Interviewer: The target is a DinB-like domain-containing protein from an Anaerolineae bacterium.

Target sequence: MTSTEKISIYLELGKKKTIACTLNYFGLFRIAKSEDEALASLLAYSKRYSEILNTAGIDFQAPSSLDDLNIIARYEGNATTDFGSPGIIPDEDKRNISETDQERYEKLLRVCWKAFDKTVINAKGKELRKGPRGGGRSLEKIIQHVRESNLAYLRKQAQTVPKELREDMHVIHLAILETLHAAVRGEIPEKGPRGGALWPTPYFVRSTVGHVVDHIWEIEDRVLK

Starting minibinder: SEQERIEKLIDAFFEELEAKDGNMDTDDVKKFLKENMDSYGLSKNEDDEFDYEVYDELLLIIH

This is the structural model for those sequences.
Amino acid sequence: MTSTEKISIYLELGKKKTIACTLNYFGLFRIAKSEDEALASLLAYSKRYSEILNTAGIDFQAPSSLDDLNIIARYEGNATTDFGSPGIIPDEDKRNISETDQERYEKLLRVCWKAFDKTVINAKGKELRKGPRGGGRSLEKIIQHVRESNLAYLRKQAQTVPKELREDMHVIHLAILETLHAAVRGEIPEKGPRGGALWPTPYFVRSTVGHVVDHIWEIEDRVLK
Amino acid sequence: SEQERIEKLIDAFFEELEAKDGNMDTDDVKKFLKENMDSYGLSKNEDDEFDYEVYDELLLIIH
């Protein structure tokens, strides 16, 4: 019998939505209208998450039932939570990072970026399913959104990409990796240019991974043919 | 205050996002800012230099 070590979960409890997030396996989160549905969705996507991680040899055993999960925190959600987007920084992310953290985060980011590139290649030339009202972003708009979001997350670390290079996803990825090195060296400022608080670096990584993984699954779920 | 005006702009953004059933992309966010920042007494969304803080907050919402 394999180990039964449970996966730690935190919840964002909104008035309309619940988001179930793993504490330590960044990018594995799902939203639903209730806690039970969010946890069920997280379990349902866990195998797809393991398929991403296993390509880089990152150790992850997909949970198969609620008995494999351990809810360690319930946070009051906010308006962002209620719209279906992560809006809460878990307490465990509010820390500095070590060189060991940087190495682990880089490995995770690189495997997710490779998976996104593969997903995009496989989706090229195919139709994407539209929502009930004919909505839904095109593949090119999804890629643009991922790119722009990465730039926004970098700004939450007081890091920017030169204007002429902001359309180059490879340059953006290099800037993200360099941000981790700067964080290890203690070079991330305390405040952004307007005096607003910056994200803790663990949350920056959680958000960056979570965003790209969510869009991997959006593309996979929407591809026709 | 400027912060109160930003909060009201974000509230208006949530209303538009709800009306579109969540179907907004990055260009829609830029259009919303272009059309609305003046009426809230805020800087316009310009190329590259100002008010990325507001833009980034909206972009985080549309995840």
């Amino acid at each position: 019998m394999t180990s039964t070590e449970k996966i730690s979960i935190y919840l964002e409890l909104g008035k309309k939505k619940t988001i179930a997030c793993t504490l330590n396996y960044f990018g594995l989160f799902r939203i639903a209208k209730s806690e039970d549905e969010a946890l069920a969705s997280l379990l349902a996507y866990s195998k797809r998450y393991s398929e991403i991680l296993n390509t880089a040899g990152i150790d992850f055993q997909a949970p198969s039932s609620l008995d494999d999960l351990n809810i360690i925190a319930r946070y009051e959600g906010n308006a962002t939570t209620d719209f279906g987007s992560p809006g809460i920084i878990p307490d465990e992310d509010k820390r500095n990072i070590s060189e060991t953290d940087q190495e682990r985060y880089e490995k995770l980011l690189r495997v997710c970026w490779k998976a996104f590139d593969k997903t995009v290649i496989n989706a090229k030339g195919k139709e994407l399913r539209k929502g009930p009202r004919g909505g839904g972003r095109s593949l090119e708009k999804i890629i643009q959104h991922v790119r722009e979001s990465n730039l926004a997350y970098l700004r939450k670390q007081a890091q920017t990409v030169p204007k002429e290079l902001r359309e180059d996803m490879h340059v953006i990825h290099l800037a993200i990796l360099e941000t981790l090195h700067a964080a290890v060296r203690g070079e991330i400022p305390e405040k952004g240019p307007r005096g607003g608080a910056l994200w803790p670096t663990p949350y920056f990584v959680r958000s960056t991974v979570g965003h790209v993984v969510d869009h991997i699954w959006e593309i996979e779920d929407r591809v026709l043919k | 205050s400027e912060q109160e005006r930003i909060e009201k702009l974000i509230d208006a953004f949530f209303e538009e996002l709800e009306a579109k059933d969540g179907n907004m992309d990055t260009d829609d966010v830029k259009k919303f800012l272009k059309e609305n920042m003046d009426s809230y007494g805020l800087s316009k969304n310009e190329d590259d230099e100002f008010d990325y803080e507001v833009y980034d907050e909206l972009l985080l919402i549309i995840h």

Designer: All structures and binding changes here are computed predictions, with no measurement to confirm them.

Interviewer: Should I prioritize L60→F when choosing which binders to make?

Designer: Yes, predicted binding rises, and this becomes the parent sequence. In the binder's third helix, L60 rests against the target's Y153 and W199. Phenylalanine keeps both and also reaches A152 and K156, so its broad ring probably covers this partly aromatic patch more fully.

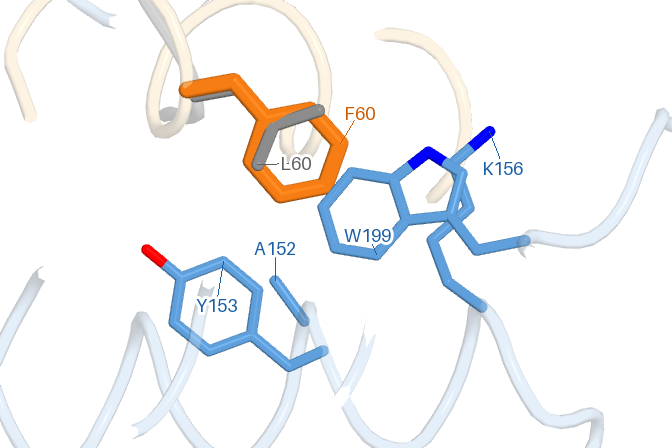
L60→F beside target A152, Y153, K156 and W199, with the old side chain gray, the new one orange and target residues blue. Throughout, dashed lines are the polar contacts of just the one model drawn; the text counts only contacts that most of the models share.

Interviewer: Is L17→I + T26→S + Y52→D predicted to be a stronger binder?

Designer: No, it's predicted to be weaker, so the parent stays. Binder positions 17 and 52 still touch target F83 and R155, respectively. At position 26, in the second helix, threonine hydrogen-bonds to target H145, whereas serine does so through a backbone bond. Binder D25 also loses its salt bridge to target K141. That may matter, but no single replacement can be blamed.

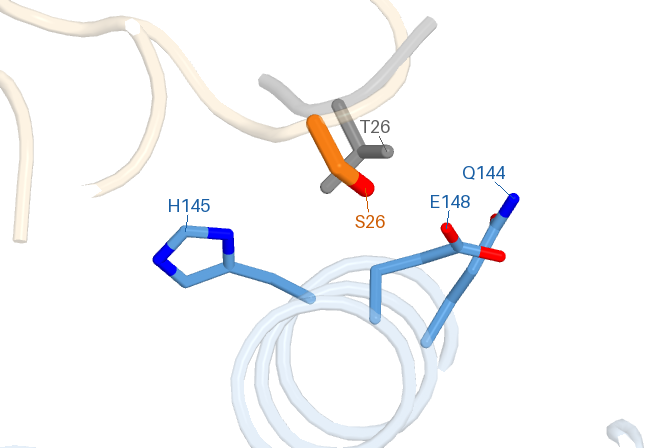
T26→S with target Q144, H145 and E148.

Interviewer: Does T26→S + N45→D + D47→S lose affinity in the predictions?

Designer: Yes, predicted affinity falls, and we set it aside. This time binder S26 lies against target E148 with no hydrogen bond to H145. Loop positions 45 and 47 give up only glancing contacts with target R194 and K163. Serine 26 is common to both setbacks, making it a suspect, though it never appears alone.

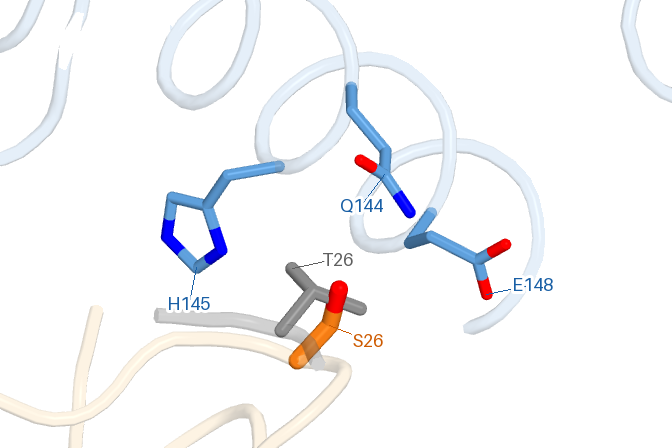
T26→S near target Q144, H145 and E148.

Interviewer: Assess whether E18→D is likely to gain or lose affinity.

Designer: Likely neither; predicted affinity holds, and the parent keeps E18. Neither acid makes a lasting target contact from this spot in the first helix, so shortening the side chain seems to cost nothing.

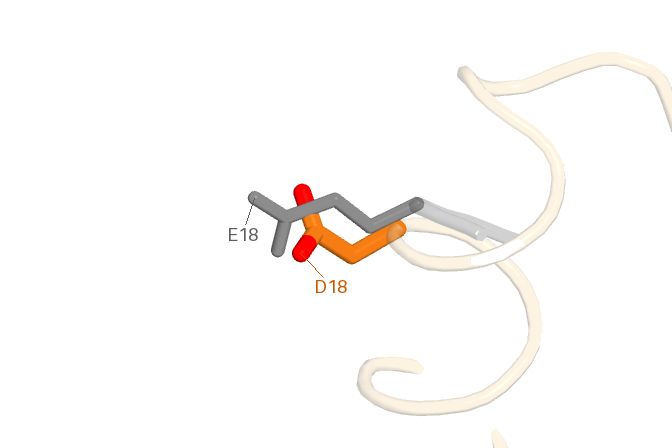
E18→D, with no target residue close enough to draw.

Interviewer: Should F14→I + T26→N + E49→D be a priority?

Designer: Yes, computed binding improves, and all three enter the parent sequence. In the first helix, position 14 trades contact with target A79 for F83. Binder N26 hydrogen-bonds to both target H145 and E148, where threonine bonded only to H145; an amide suits this by both donating and accepting. In the third helix, D49 forms a salt bridge to target K163 that glutamate lacked. Binder E18 also meets target F83, and binder E53 pairs with target R194. The credit belongs to the combination.

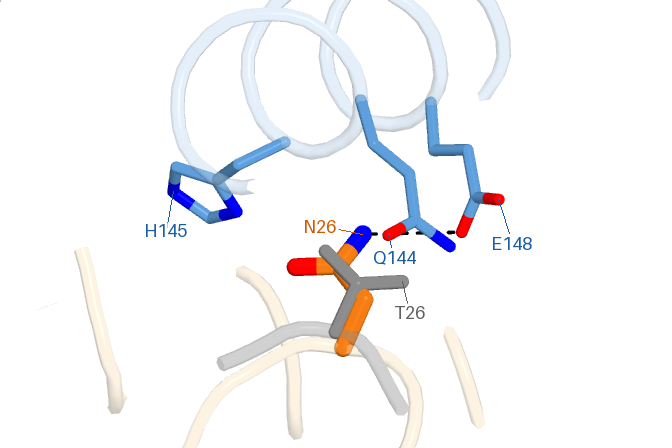
T26→N with target Q144, H145 and E148.

Interviewer: Would D27→P be expected to bind more strongly?

Designer: No, it's predicted to be far weaker, and we drop it. In the second helix, D27 makes a salt bridge to target K141 and a hydrogen bond to Q144. Proline can make neither. The binder's neighbors suffer too: D25 loses target R137 and K141, and N26 loses its hydrogen bond to H145. I infer that D27 anchors this whole polar stretch.

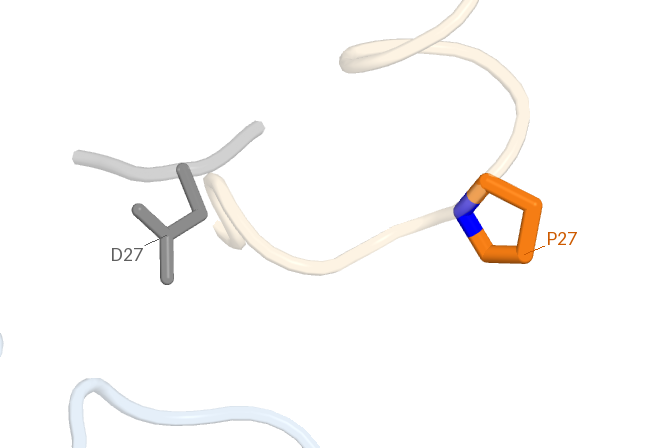
D27→P, with the old binder laid onto the new pose and no target residue close enough to draw.

Interviewer: Does the reversal, F60→L, lose predicted affinity?

Designer: No, predicted affinity is preserved, though the parent retains F60. Leucine loses target A152 and K156 but keeps Y153, W199 and a backbone hydrogen bond to S85. Phenylalanine's earlier advantage therefore seems to depend on the surrounding sequence, and either hydrophobic residue serves here.

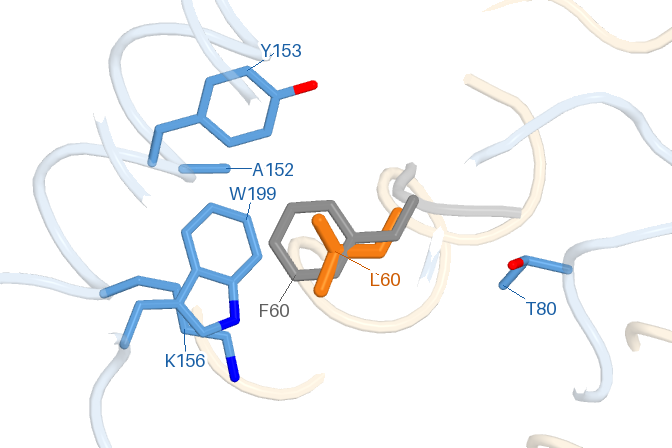
F60→L with target T80, A152, Y153, K156 and W199.

Interviewer: Is D49→N + I62→V likely to gain or lose affinity?

Designer: Probably neither; the prediction is level, so the parent stands. Neutral N49 gives up the salt bridge to target K163. Near the binder's end, the smaller V62 leaves target H145 and only grazes R137. Binder E18 gains a salt bridge to target K16, so the losses may be offset, or simply minor.

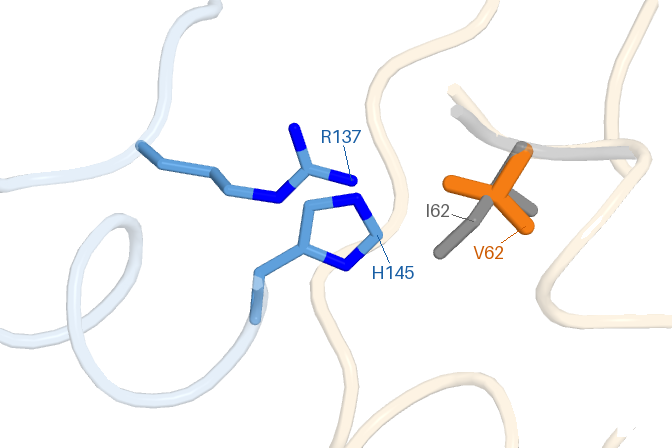
I62→V with target R137 and H145.

Interviewer: Should I prioritize D48→L + E53→D + D56→E?

Designer: No, deprioritize it; predicted binding falls. All three sit in the third helix. Position 48 loses a faint contact with target R166. Binder D53 keeps the salt bridge to target R194 and adds one to R155, while E56 retains aspartate's contacts with A152 and R155. Binder Y52, however, comes away from R155. The contacts don't clearly explain the decline, but an extra salt bridge evidently guarantees nothing.

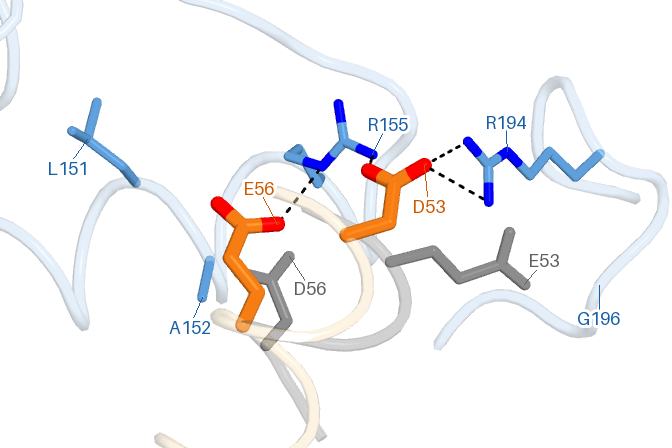
D56→E and E53→D with target L151, A152, R155, R194 and G196.

Interviewer: Is D25→F + Y55→H a stronger binder in the predictions?

Designer: No, it's predicted to bind about as well, and isn't adopted. In the loop before the second helix, F25 still lies against target R137 but cannot form aspartate's salt bridge to K141. In the third helix, H55 loses tyrosine's hydrogen bond to target E148. Both bonds look dispensable here, although binder E18 pairing with target K16 may compensate.

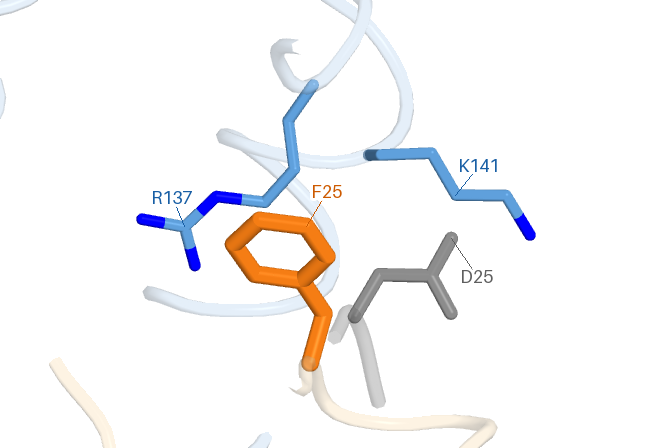
D25→F with target R137 and K141.

Interviewer: Does E18→P + D27→P + Y52→Q lose computed affinity?

Designer: Yes, the predicted loss is large, and the parent is unchanged. Binder P27 again forfeits target K141 and Q144, and binder N26 loses target H145. Position 18 now only brushes target F83, and proline may strain the first helix. Binder Q52 keeps tyrosine's contact with target R155. Since D27→P was so damaging alone, it could account for this without the others.

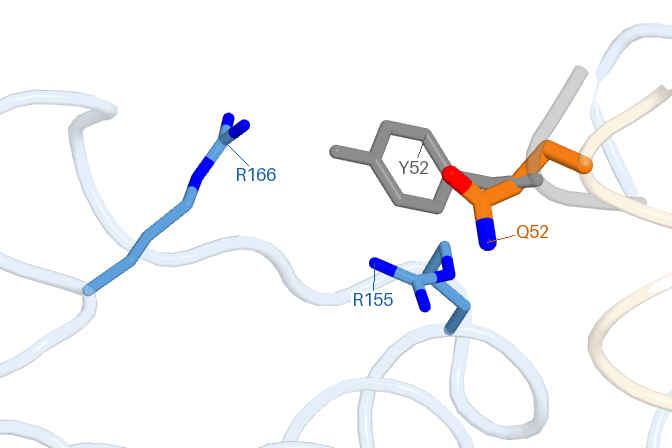
Y52→Q with target R155 and R166.

Interviewer: Assess E2→Q + D27→F + Y52→K for a likely gain or loss.

Designer: It's likely to lose a great deal of affinity, so we discard it. Near the binder's start, Q2 loses glutamate's salt bridge to target R194. Binder F27, like proline, makes neither of aspartate's bonds to target K141 and Q144. Binder K52 still touches target R155 but brings a positive charge close to R166. Each could hurt, and the result fits a need for aspartate's chemistry at position 27.

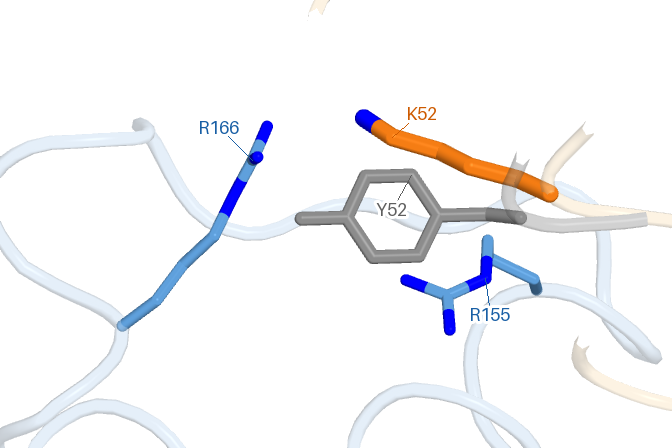
Y52→K with target R155 and R166.

Interviewer: Should I put E18→L + E53→T high on my list?

Designer: There's no particular reason to; predicted binding is about the same, and the parent stays. Binder L18 leans on target F83 as glutamate did, with no evident reward for being more hydrophobic. Binder T53, short and neutral, loses the salt bridge to target R194 and hardly reaches it.

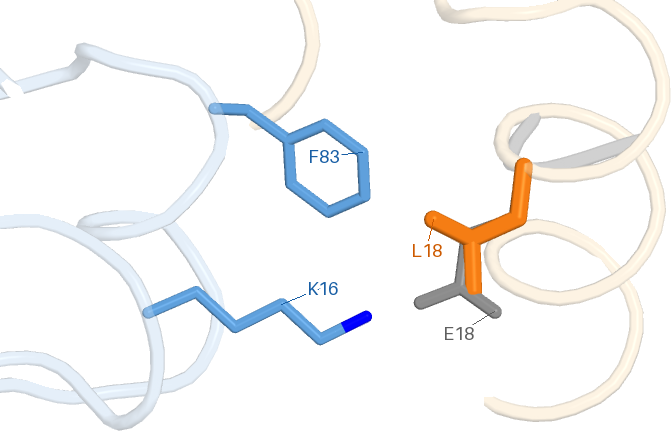
E18→L with target K16 and F83.

Interviewer: Is E53→Q alone predicted to bind more strongly?

Designer: No, it should bind about as well, so we keep E53. Glutamine is similar in size but uncharged, and the salt bridge to target R194 fades to a passing touch. This isolated replacement suggests that the pairing contributes little, perhaps because water competes for both charges.

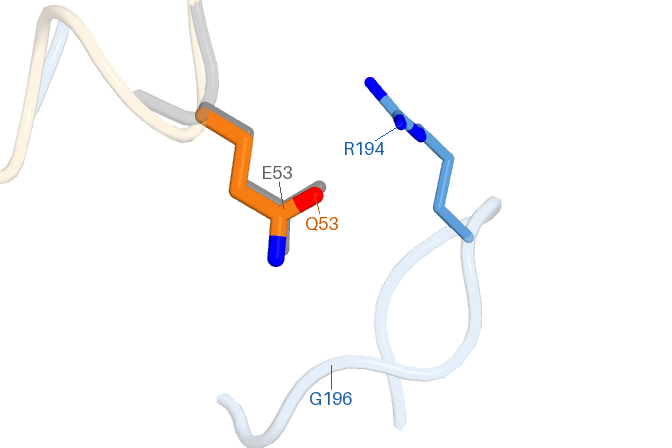
E53→Q with target R194 and G196.

Interviewer: Does D47→S + D51→N lose predicted affinity?

Designer: No, it gains predicted affinity and becomes the parent sequence. Loop position 47 has no stable target contact before or after. In the third helix, N51 gives up aspartate's salt bridge to target R194. Meanwhile, binder D49 settles against target P193 and R194, and binder F50 against R194. That closer fit may outweigh the lost bridge, but the two replacements can't be separated.

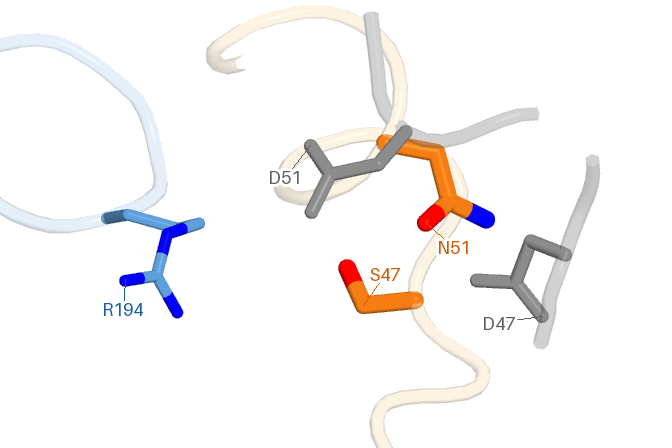
D51→N and D47→S with target R194.

Interviewer: Is N26→A + F60→P + H63→Q likely to gain or lose affinity?

Designer: It's likely to lose heavily, and isn't carried forward. Binder A26 cannot make asparagine's hydrogen bonds to target H145 and E148. Binder P60 abandons the patch around target Y153 and W199, and may distort the third helix. At the binder's tip, Q63 loses histidine's hydrogen bonds to target S85, D214 and H215, while keeping a backbone bond to H145 and adding one to R137. With several sites disrupted together, their shares are unknown.

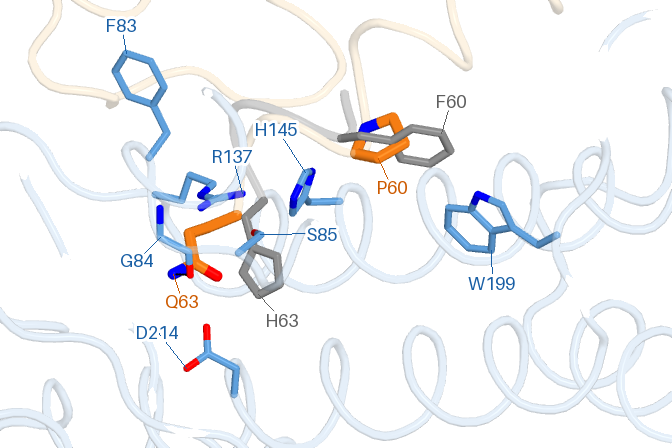
H63→Q and F60→P with target F83, G84, S85, R137, H145, W199 and D214.

Interviewer: Which design comes out best overall?

Designer: The one carrying F14→I + T26→N + D47→S + E49→D + D51→N + L60→F. It is predicted to bind far better than the start, with a confidently modelled interface.

Final sequence: SEQERIEKLIDAFIEELEAKDGNMDNDDVKKFLKENMDSYGLSKNESDDFNYEVYDELLFIIH

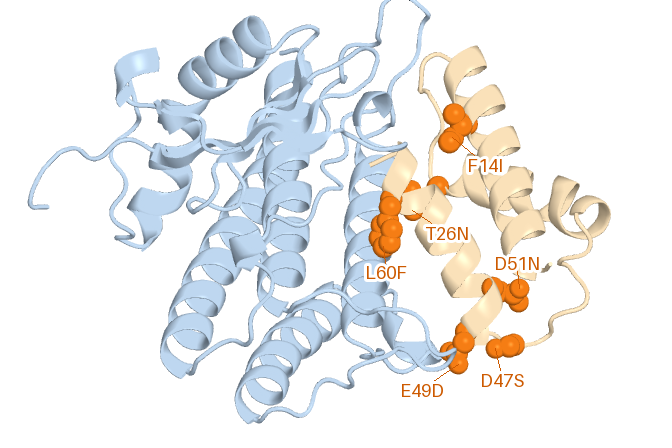
The final complex, with the target pale blue, the binder pale orange and side chains that differ from the start as orange spheres.

Interviewer: What does this target want from a binder?

Designer: Most clearly, the predictions favor aspartate at binder position 27, facing target K141 and Q144. Beside it, they favor a hydrogen-bonding residue at 26, with asparagine reaching target H145 and E148. Position 60 suits phenylalanine or leucine against target Y153 and W199. The best design also places hydrophobic I14, L17 and I61 against target F83, D56 against target R155, and H63 against target S85 and D214, though their individual value is untested.

The predictions tolerate changes at binder position 53 and a shorter acid at 18, and they don't require every salt bridge to target R194. They argue against proline or phenylalanine at 27. With less certainty, since these came only in combinations, they disfavor serine or alanine at 26, proline at 18 or 60, glutamine at 63, and a positive charge at 52 beside the target's arginines.